The target is the predicted RNA binding protein YcfA, a bacterial member of the HicA-like mRNA interferase family.

Target sequence: MRLPHEDTCPYRWDTMPDMKVKEFISLLERDGWIQVRQKGSHRQFRHPTKPGTVTVAGKPSADIPPGTLASALKQAGLTLGE

Starting antibody Fv, numbered sequentially along each chain: VH: QVQLQESGPGLVKPSETLSLTCTVSGFLSDDDFFHWVRQAPGKGLEWLGVIGYIGIPIYNTPFTSRLTISVDTSKNQFSLKLSSVTAADTAVYYCARWDEDGDPHWGQGTLVTVSS VL: EIVLTQSPDFQSVTPKEKVTITCRASQSVSNYLHWYQQKPDQSPKLLIKHASTLQSGIPSRFSGSGSGTDFTLTINSLEAEDAATYYCQQVFGSSFTFGQGTKLEIK

This is the structural model for those sequences.
């Protein structure tokens, strides 16, 4: 029997706050991320000076699944401080 | 090699709109970001704003009511309009492209004088 | 918003000396700070990206250090061609403001 894999992620999926797609997009925009592409409901954001691409799926009024939110925050280099 | 060239009137009357175009030689990438920066004579650099390939801009806060940045990908151009200018808007205006590696490529700058 | 204050505003320097220019941010910008060199009638030239990454083609006598609010550009053994104005730029968040500049002249 194998031991459970240790969780090295700083976010617990079951404790992530609820957030709408549009609220997360606003968070990205406040940090300087700019939408550069859209394919269907998938919006891709880049930052003029930070590496990487953040993909946000779903319509603006929808909730973001907690695991998806945690991954997207990590991609953007953001934390839900305070 | 990517080259940028600013163009537009060198003299603008107070209260009118300053309008500049930056022409990019070479291929525009949808990962590129295009900036406007200005420098008043004898003064420091002032960032004005940035726009991405699909035309979504961010403006420096003091300019949000007067500044419009736009892009025309069919002409490889991006543009600046600054309304209601005063003598304080006299400056060398630079356009710049940040490539996908985050490296800036600057135009040579163009002086715009606001004078009656 | 984020204000960058450089020190000194002006410095006259003897060739071969070490020059230190500082940039202080009014709030943390992590390592999202760039250094530029600008010579008269020229466009700015990027020297240092992300506080400490020396750009290709820039002489190794240039270096950058710092994180958070306090940043330093160092020119080790100044050359005559280094006479210029130097700017820091913060590239944190959604505003990309410059410091006021530091003018270096050769004695």
């Amino acid at each position: 029997m194998r031991l459970p894999h240790e969780d090295t992620c700083p976010y617990r999926w079951d404790t992530m706050p609820d957030m709408k797609v549009k609220e997360f997009i606003s968070l990205l925009e406040r940090d300087g991320w700019i939408q550069v592409r859209q394919k269907g409901s998938h919006r891709q954001f880049r930052h003029p000076t930070k590496p990487g691409t953040v993909t946000v799926a779903g319509k603006p009024s929808a909730d973001i699944p907690p695991g998806t939110l945690a991954s997207a925050l990590k991609q953007a280099g953001l934390t839900l401080g305070e | 090699q990517v080259q940028l060239q600013e163009s537009g009137p060198g003299l603008v009357k107070p209260s009118e709109t300053l309008s500049l175009t930056c022409t990019v030689s070479g291929f525009l990438s949808d990962d590129d970001f295009f900036h406007w920066v200005r420098q008043a004579p004898g003064k420091g650099l002032e960032w004005l704003g940035v726009i991405g390939y699909i035309g979504i801009p961010i403006y420096n806060t003091p300019f949000t009511s007067r500044l419009t940045i736009s892009v025309d990908t069919s002409k490889n151009q991006f543009s600046l309009k600054l309304s209601s200018v005063t003598a304080a808007d006299t400056a060398v205006y630079y356009c710049a492209r940040w490539d996908e590696d985050g490296d800036p490529h600057w135009g040579q700058g163009t002086l715009v004088t606001v004078s009656s | 918003e984020i204000v960058l204050t450089q020190s000194p505003d002006f410095q006259s320097v003897t060739p071969k000396e070490k020059v230190t220019i500082t940039c202080r941010a009014s709030q943390s910008v992590s390592n999202y700070l760039h250094w530029y060199q600008q010579k008269p009638d020229q466009s700015p030239k990027l020297l240092i990206k992300h506080a400490s990454t020396l750009q290709s083609g820039i002489p190794s006598r240039f270096s950058g250090s710092g994180s958070g609010t306090d940043f330093t550009l160092t020119i080790n053994s100044l050359e005559a061609e280094d006479a210029a104005t130097y700017y820091c730029q913060q590239v944190f968040g959604s505003s990309f403001t410059f410091g006021q500049g530091t003018k270096l002249e050769i004695k």

Every structure and binding outcome here comes from computation, not from experiment.

## Design 1: heavy-chain G102L

What happens when leucine replaces a glycine in CDR-H3?

Prediction: G102L gives a poorer predicted binder, so the start remains the running best. Gly102 has no consistent target contact, and the leucine variant cannot be placed reliably on the target, leaving the cause unclear.

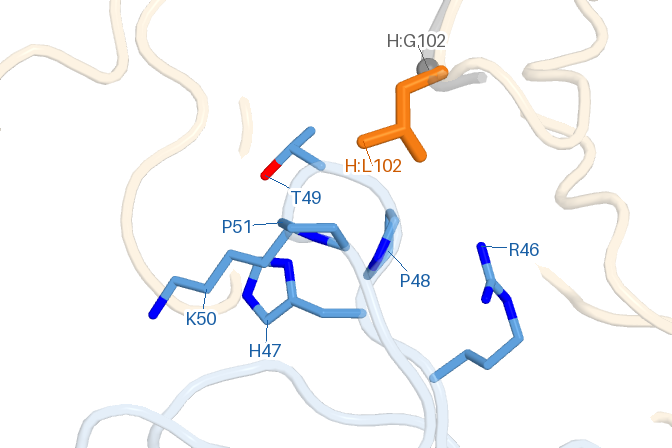
Heavy-chain G102L, with the old residue in gray, the new in orange and target Arg46 through Pro51 in blue. Each close-up shows one of several predicted models, with close polar atoms joined by dashes; the description keeps to bonds found in a majority of the models.

## Design 2: heavy-chain H35W

How does a larger ring fare in CDR-H1?

Prediction: H35W makes a far better predicted binder and becomes the running best. His35 makes no lasting target contact, while Trp35 grazes target Pro48. That proline also gains heavy-chain Val50 as a neighbour and loses light-chain Phe96, so the benefit may come from reshaped packing around it.

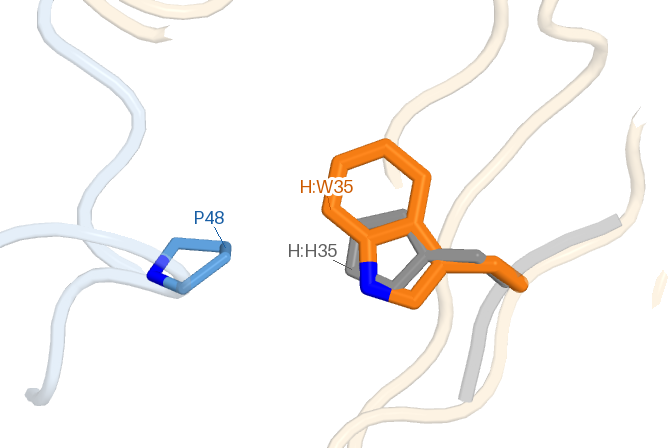
Heavy-chain H35W beside target Pro48.

## Design 3: heavy-chain D31G

What if this CDR-H1 aspartate loses its side chain?

Prediction: The D31G design is a poorer predicted binder and is set aside. Heavy-chain Asp31 forms salt bridges with target Arg37 and Arg46, both on strands. Glycine only brushes them, and the missing negative charge probably explains the drop.

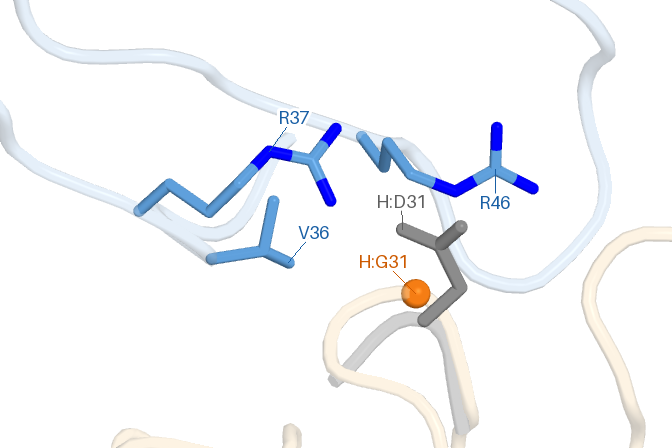
Heavy-chain D31G with target Val36, Arg37 and Arg46.

## Design 4: heavy-chain I56Y/I58Y

What do tyrosines do in place of two CDR-H2 isoleucines?

Prediction: I56Y/I58Y yields a far poorer predicted binder, so both isoleucines stay. Ile56 rests against target Ile34 and Gln35, and Ile58 against Gly32 and Ile34. The variant has no dependable modelled placement. Bulky rings may crowd this patch, though neither edit can be blamed alone.

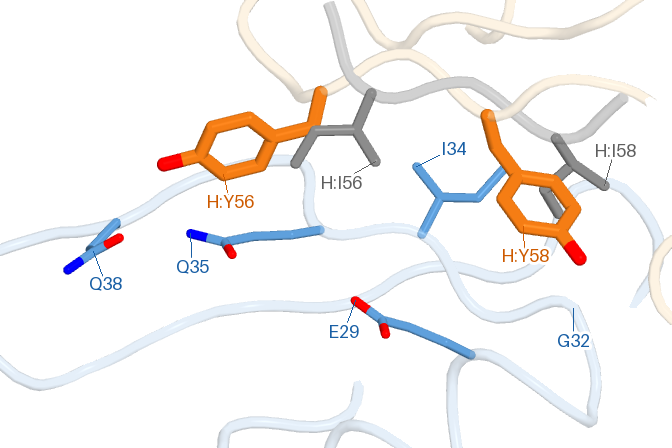
Heavy-chain I56Y/I58Y near target Gly32, Ile34 and Gln35.

## Design 5: light-chain V91E

How does glutamate compare with valine in CDR-L3?

Prediction: With V91E, the antibody is a far poorer predicted binder, and valine stays. Val91 lies against target Thr49 and hydrogen-bonds to it through the backbone. The variant's placement is uncertain, but burying a charge in a snug spot is a plausible cost.

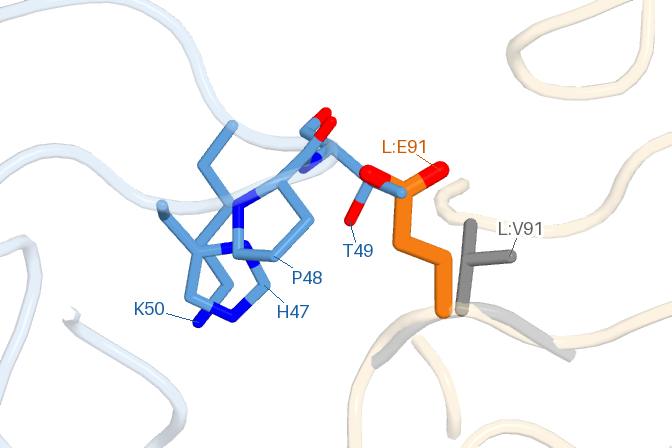
Light-chain V91E, laid onto the earlier design's pose, with target His47 through Lys50.

## Design 6: heavy-chain D31E/I58A

What comes of pairing a longer acid with a smaller nonpolar side chain?

Prediction: D31E/I58A is a poorer predicted binder, and neither edit is kept. Glu31 preserves the salt bridges to target Arg37 and Arg46 and adds a backbone hydrogen bond to Arg46. Ala58 still meets target Ile34 but no longer reaches Gly32. Reduced packing may be the cost, although the edits are not tested separately.

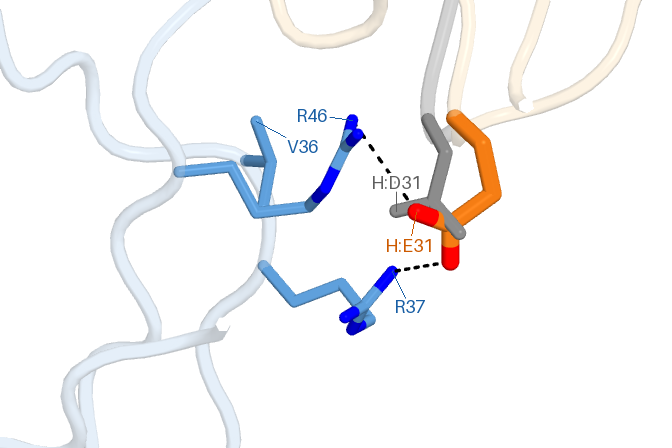
Heavy-chain D31E with target Val36, Arg37 and Arg46.

## Design 7: heavy-chain W35L

What if leucine takes the tryptophan's place?

Prediction: A poorer predicted binder results from W35L, so Trp35 stays. Leucine loses the faint contact with target Pro48, and light-chain Phe96 returns to that proline. The same pattern appears with histidine, suggesting that tryptophan's bulk matters here.

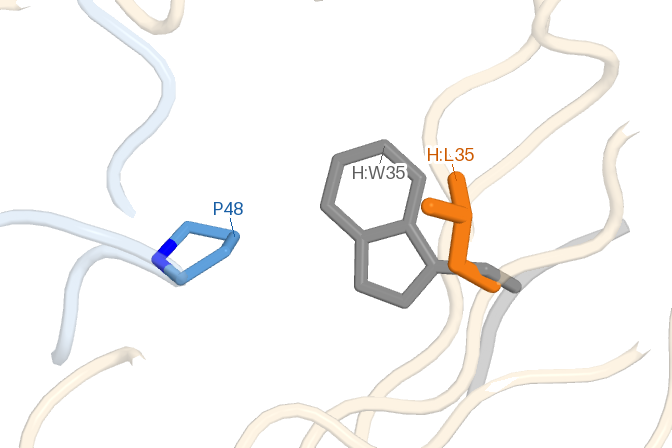
Heavy-chain W35L beside target Pro48.

## Design 8: heavy-chain D30Y/light-chain Y32Q

What happens when one chain gains a tyrosine and the other loses one?

Prediction: D30Y/Y32Q produces a far poorer predicted binder and is dropped. Heavy-chain Tyr30 still leans on target Arg37 but lacks the aspartate's salt bridge. Light-chain Tyr32 sits against target Lys50, whereas Gln32 only skims Thr49 and Lys50. Either loss, or both, could be responsible.

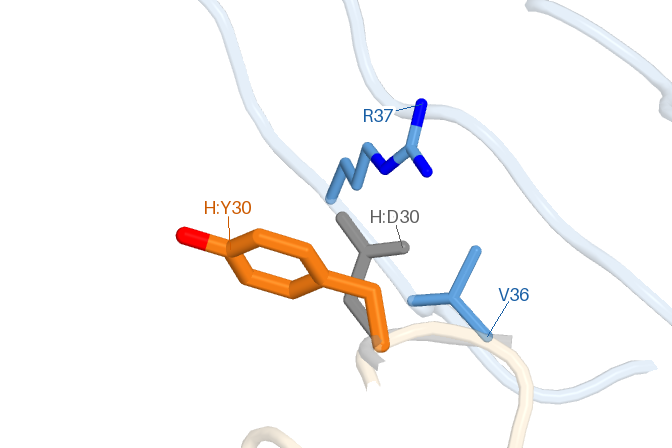
Heavy-chain D30Y with target Val36 and Arg37.

## Design 9: heavy-chain E100D

Does the length of this CDR-H3 acid matter?

Prediction: E100D is a comparable predicted binder, and the running best keeps glutamate. Glu100 only just reaches target Arg46, and Asp100 makes no regular contact, so there is probably little to lose.

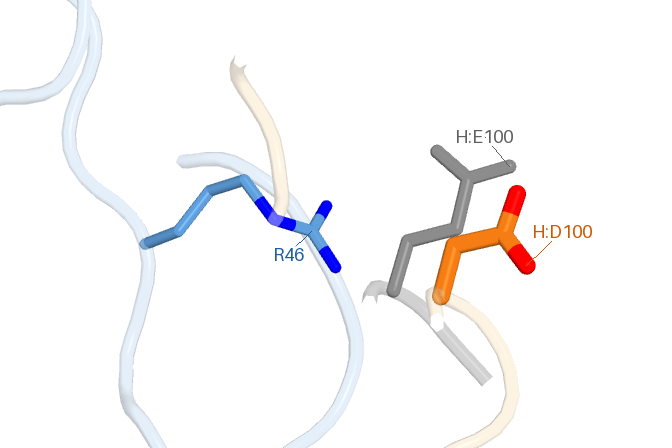
Heavy-chain E100D beside target Arg46.

## Design 10: heavy-chain F33L

How does leucine compare with phenylalanine in CDR-H1?

Prediction: F33L makes a far poorer predicted binder, so Phe33 stays. Its ring nestles among target Ile34, Val36, Arg46, His47 and Pro48, spanning strand and loop residues. The variant finds no convincing placement, perhaps because leucine cannot cover the same surface.

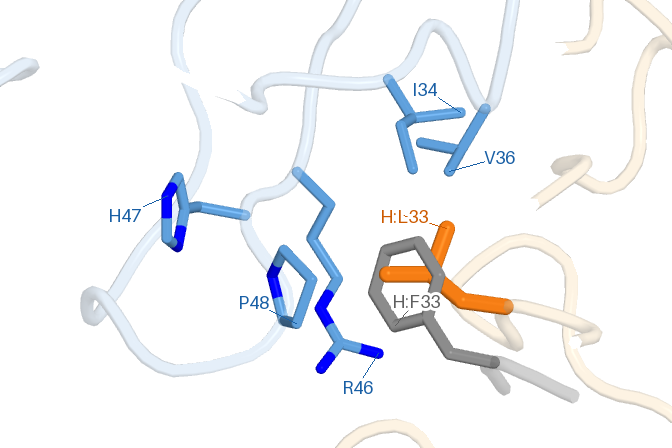
Heavy-chain F33L with target Ile34, Val36, Arg46, His47 and Pro48.

## Design 11: light-chain F92D

What if an acid replaces a ring in CDR-L3?

Prediction: The F92D design is a better predicted binder and becomes the running best, retaining heavy-chain H35W. Phe92 has no persistent target contact, while Asp92 forms a salt bridge with target Lys50. That attraction appears to outweigh the like charge of nearby target Asp31.

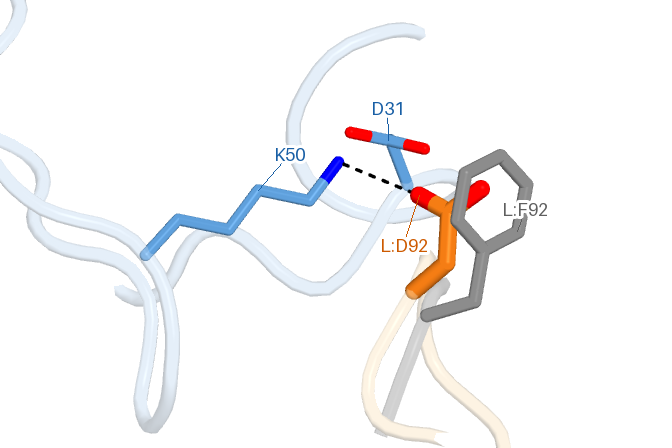
Light-chain F92D with target Asp31 and Lys50.

## Design 12: heavy-chain G102L/light-chain S94N

How does the CDR-H3 leucine fare on this background, alongside an asparagine in CDR-L3?

Prediction: G102L/S94N gives a better predicted binder, and both edits join the running best. Unlike glycine, heavy-chain Leu102 settles against target Thr49 and Lys50. Light-chain Asn94 keeps serine's hydrogen bond to the backbone of target Arg30.

The added packing may help, yet G102L alone is poorer in Design 1. Both the background and the companion edit differ here, so neither edit earns sole credit.

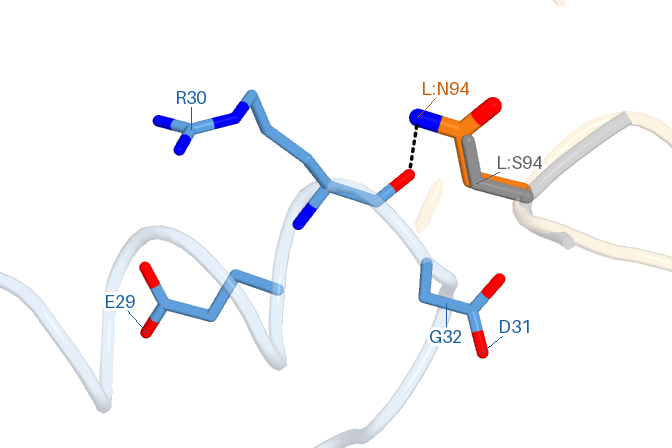
Light-chain S94N with target Glu29 through Gly32.

## Design 13: heavy-chain F33I

What does isoleucine, branched close to the backbone, do at position 33?

Prediction: F33I is a far poorer predicted binder and is discarded. Phe33's contacts stretch from target Ile34 to Pro48, while the variant cannot be positioned with confidence. As with leucine, being hydrophobic seems insufficient.

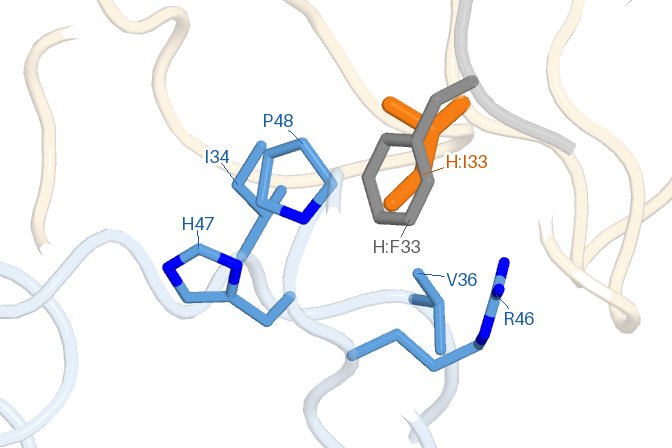
Heavy-chain F33I with target Ile34, Val36, Arg46, His47 and Pro48.

## Design 14: heavy-chain F33Q

What about a polar side chain at the same position?

Prediction: F33Q also gives a far poorer predicted binder, and Phe33 remains. No trustworthy complex emerges. Glutamine can form hydrogen bonds, but probably cannot replace the ring's broad contact with target Ile34, Val36 and their neighbours.

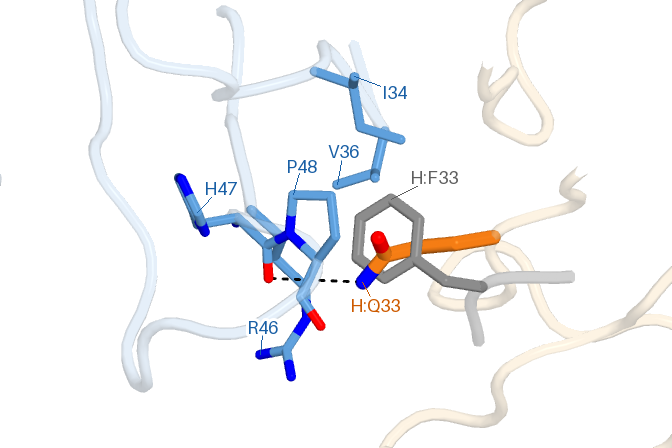
Heavy-chain F33Q with target Ile34, Val36, Arg46, His47 and Pro48.

## Design 15: light-chain D92A

What changes when this aspartate is trimmed to alanine?

Prediction: With D92A, the design is a poorer predicted binder, so Asp92 stays. Alanine loses the salt bridge to target Lys50, and added contacts elsewhere, including heavy-chain Leu102 with target Pro51, do not compensate. This suggests that the acid itself contributes, beyond simply removing phenylalanine.

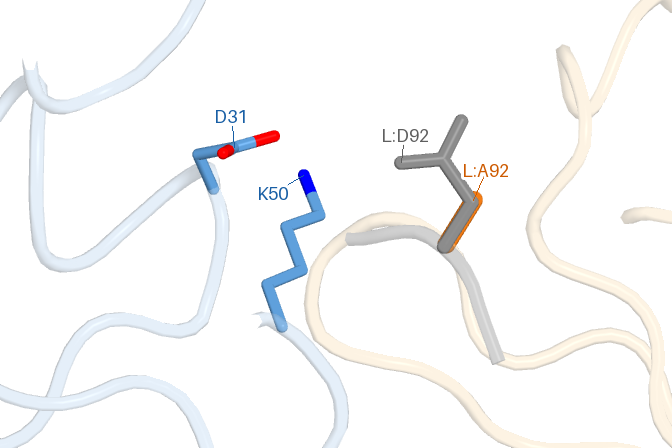
Light-chain D92A with target Asp31 and Lys50.

## What this target wants

The overall best is Design 12, a far better predicted binder than the start, with a confidently modelled interface. It carries heavy-chain H35W/G102L and light-chain F92D/S94N.

Final sequence: VH: QVQLQESGPGLVKPSETLSLTCTVSGFLSDDDFFWWVRQAPGKGLEWLGVIGYIGIPIYNTPFTSRLTISVDTSKNQFSLKLSSVTAADTAVYYCARWDEDLDPHWGQGTLVTVSS VL: EIVLTQSPDFQSVTPKEKVTITCRASQSVSNYLHWYQQKPDQSPKLLIKHASTLQSGIPSRFSGSGSGTDFTLTINSLEAEDAATYYCQQVDGNSFTFGQGTKLEIK

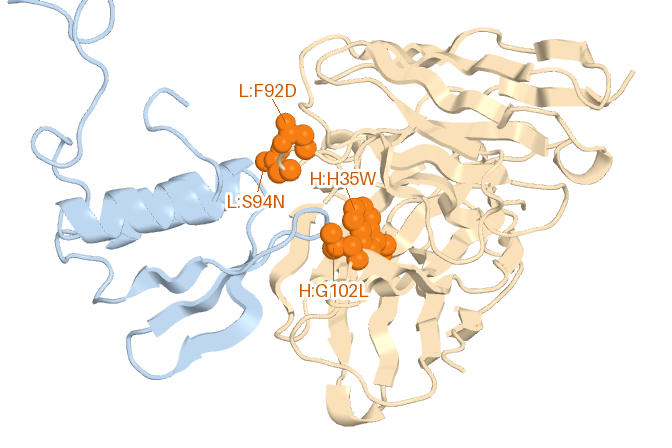
The whole final complex, with the target in pale blue, the binder in pale orange and side chains that differ from the start as orange spheres.

The predictions favor an aromatic core. Heavy-chain Phe33 covers the patch around target Ile34, Val36 and Pro48, while heavy-chain Trp35 meets Pro48 and Thr49 in the final model. Alongside them, heavy-chain isoleucines 54, 56 and 58 supply nonpolar contact along target Gly32 to Val36.

They also favor acids facing the target's positive charges: heavy-chain Asp30 at Arg37, heavy-chain Asp31 at Arg37 and Arg46, and light-chain Asp92 at Lys50. The target loop at Thr49 and Lys50 takes packing from light-chain Val91 and Tyr32 and, in the final combination, heavy-chain Leu102.

The predictions argue against replacing the heavy-chain Phe33 ring, shrinking heavy-chain Trp35, placing tyrosines at both heavy-chain 56 and 58, or removing the salt bridges. Acids need the right location, too: one is favored at light-chain 92, where it reaches a lysine, and strongly disfavored next door at 91.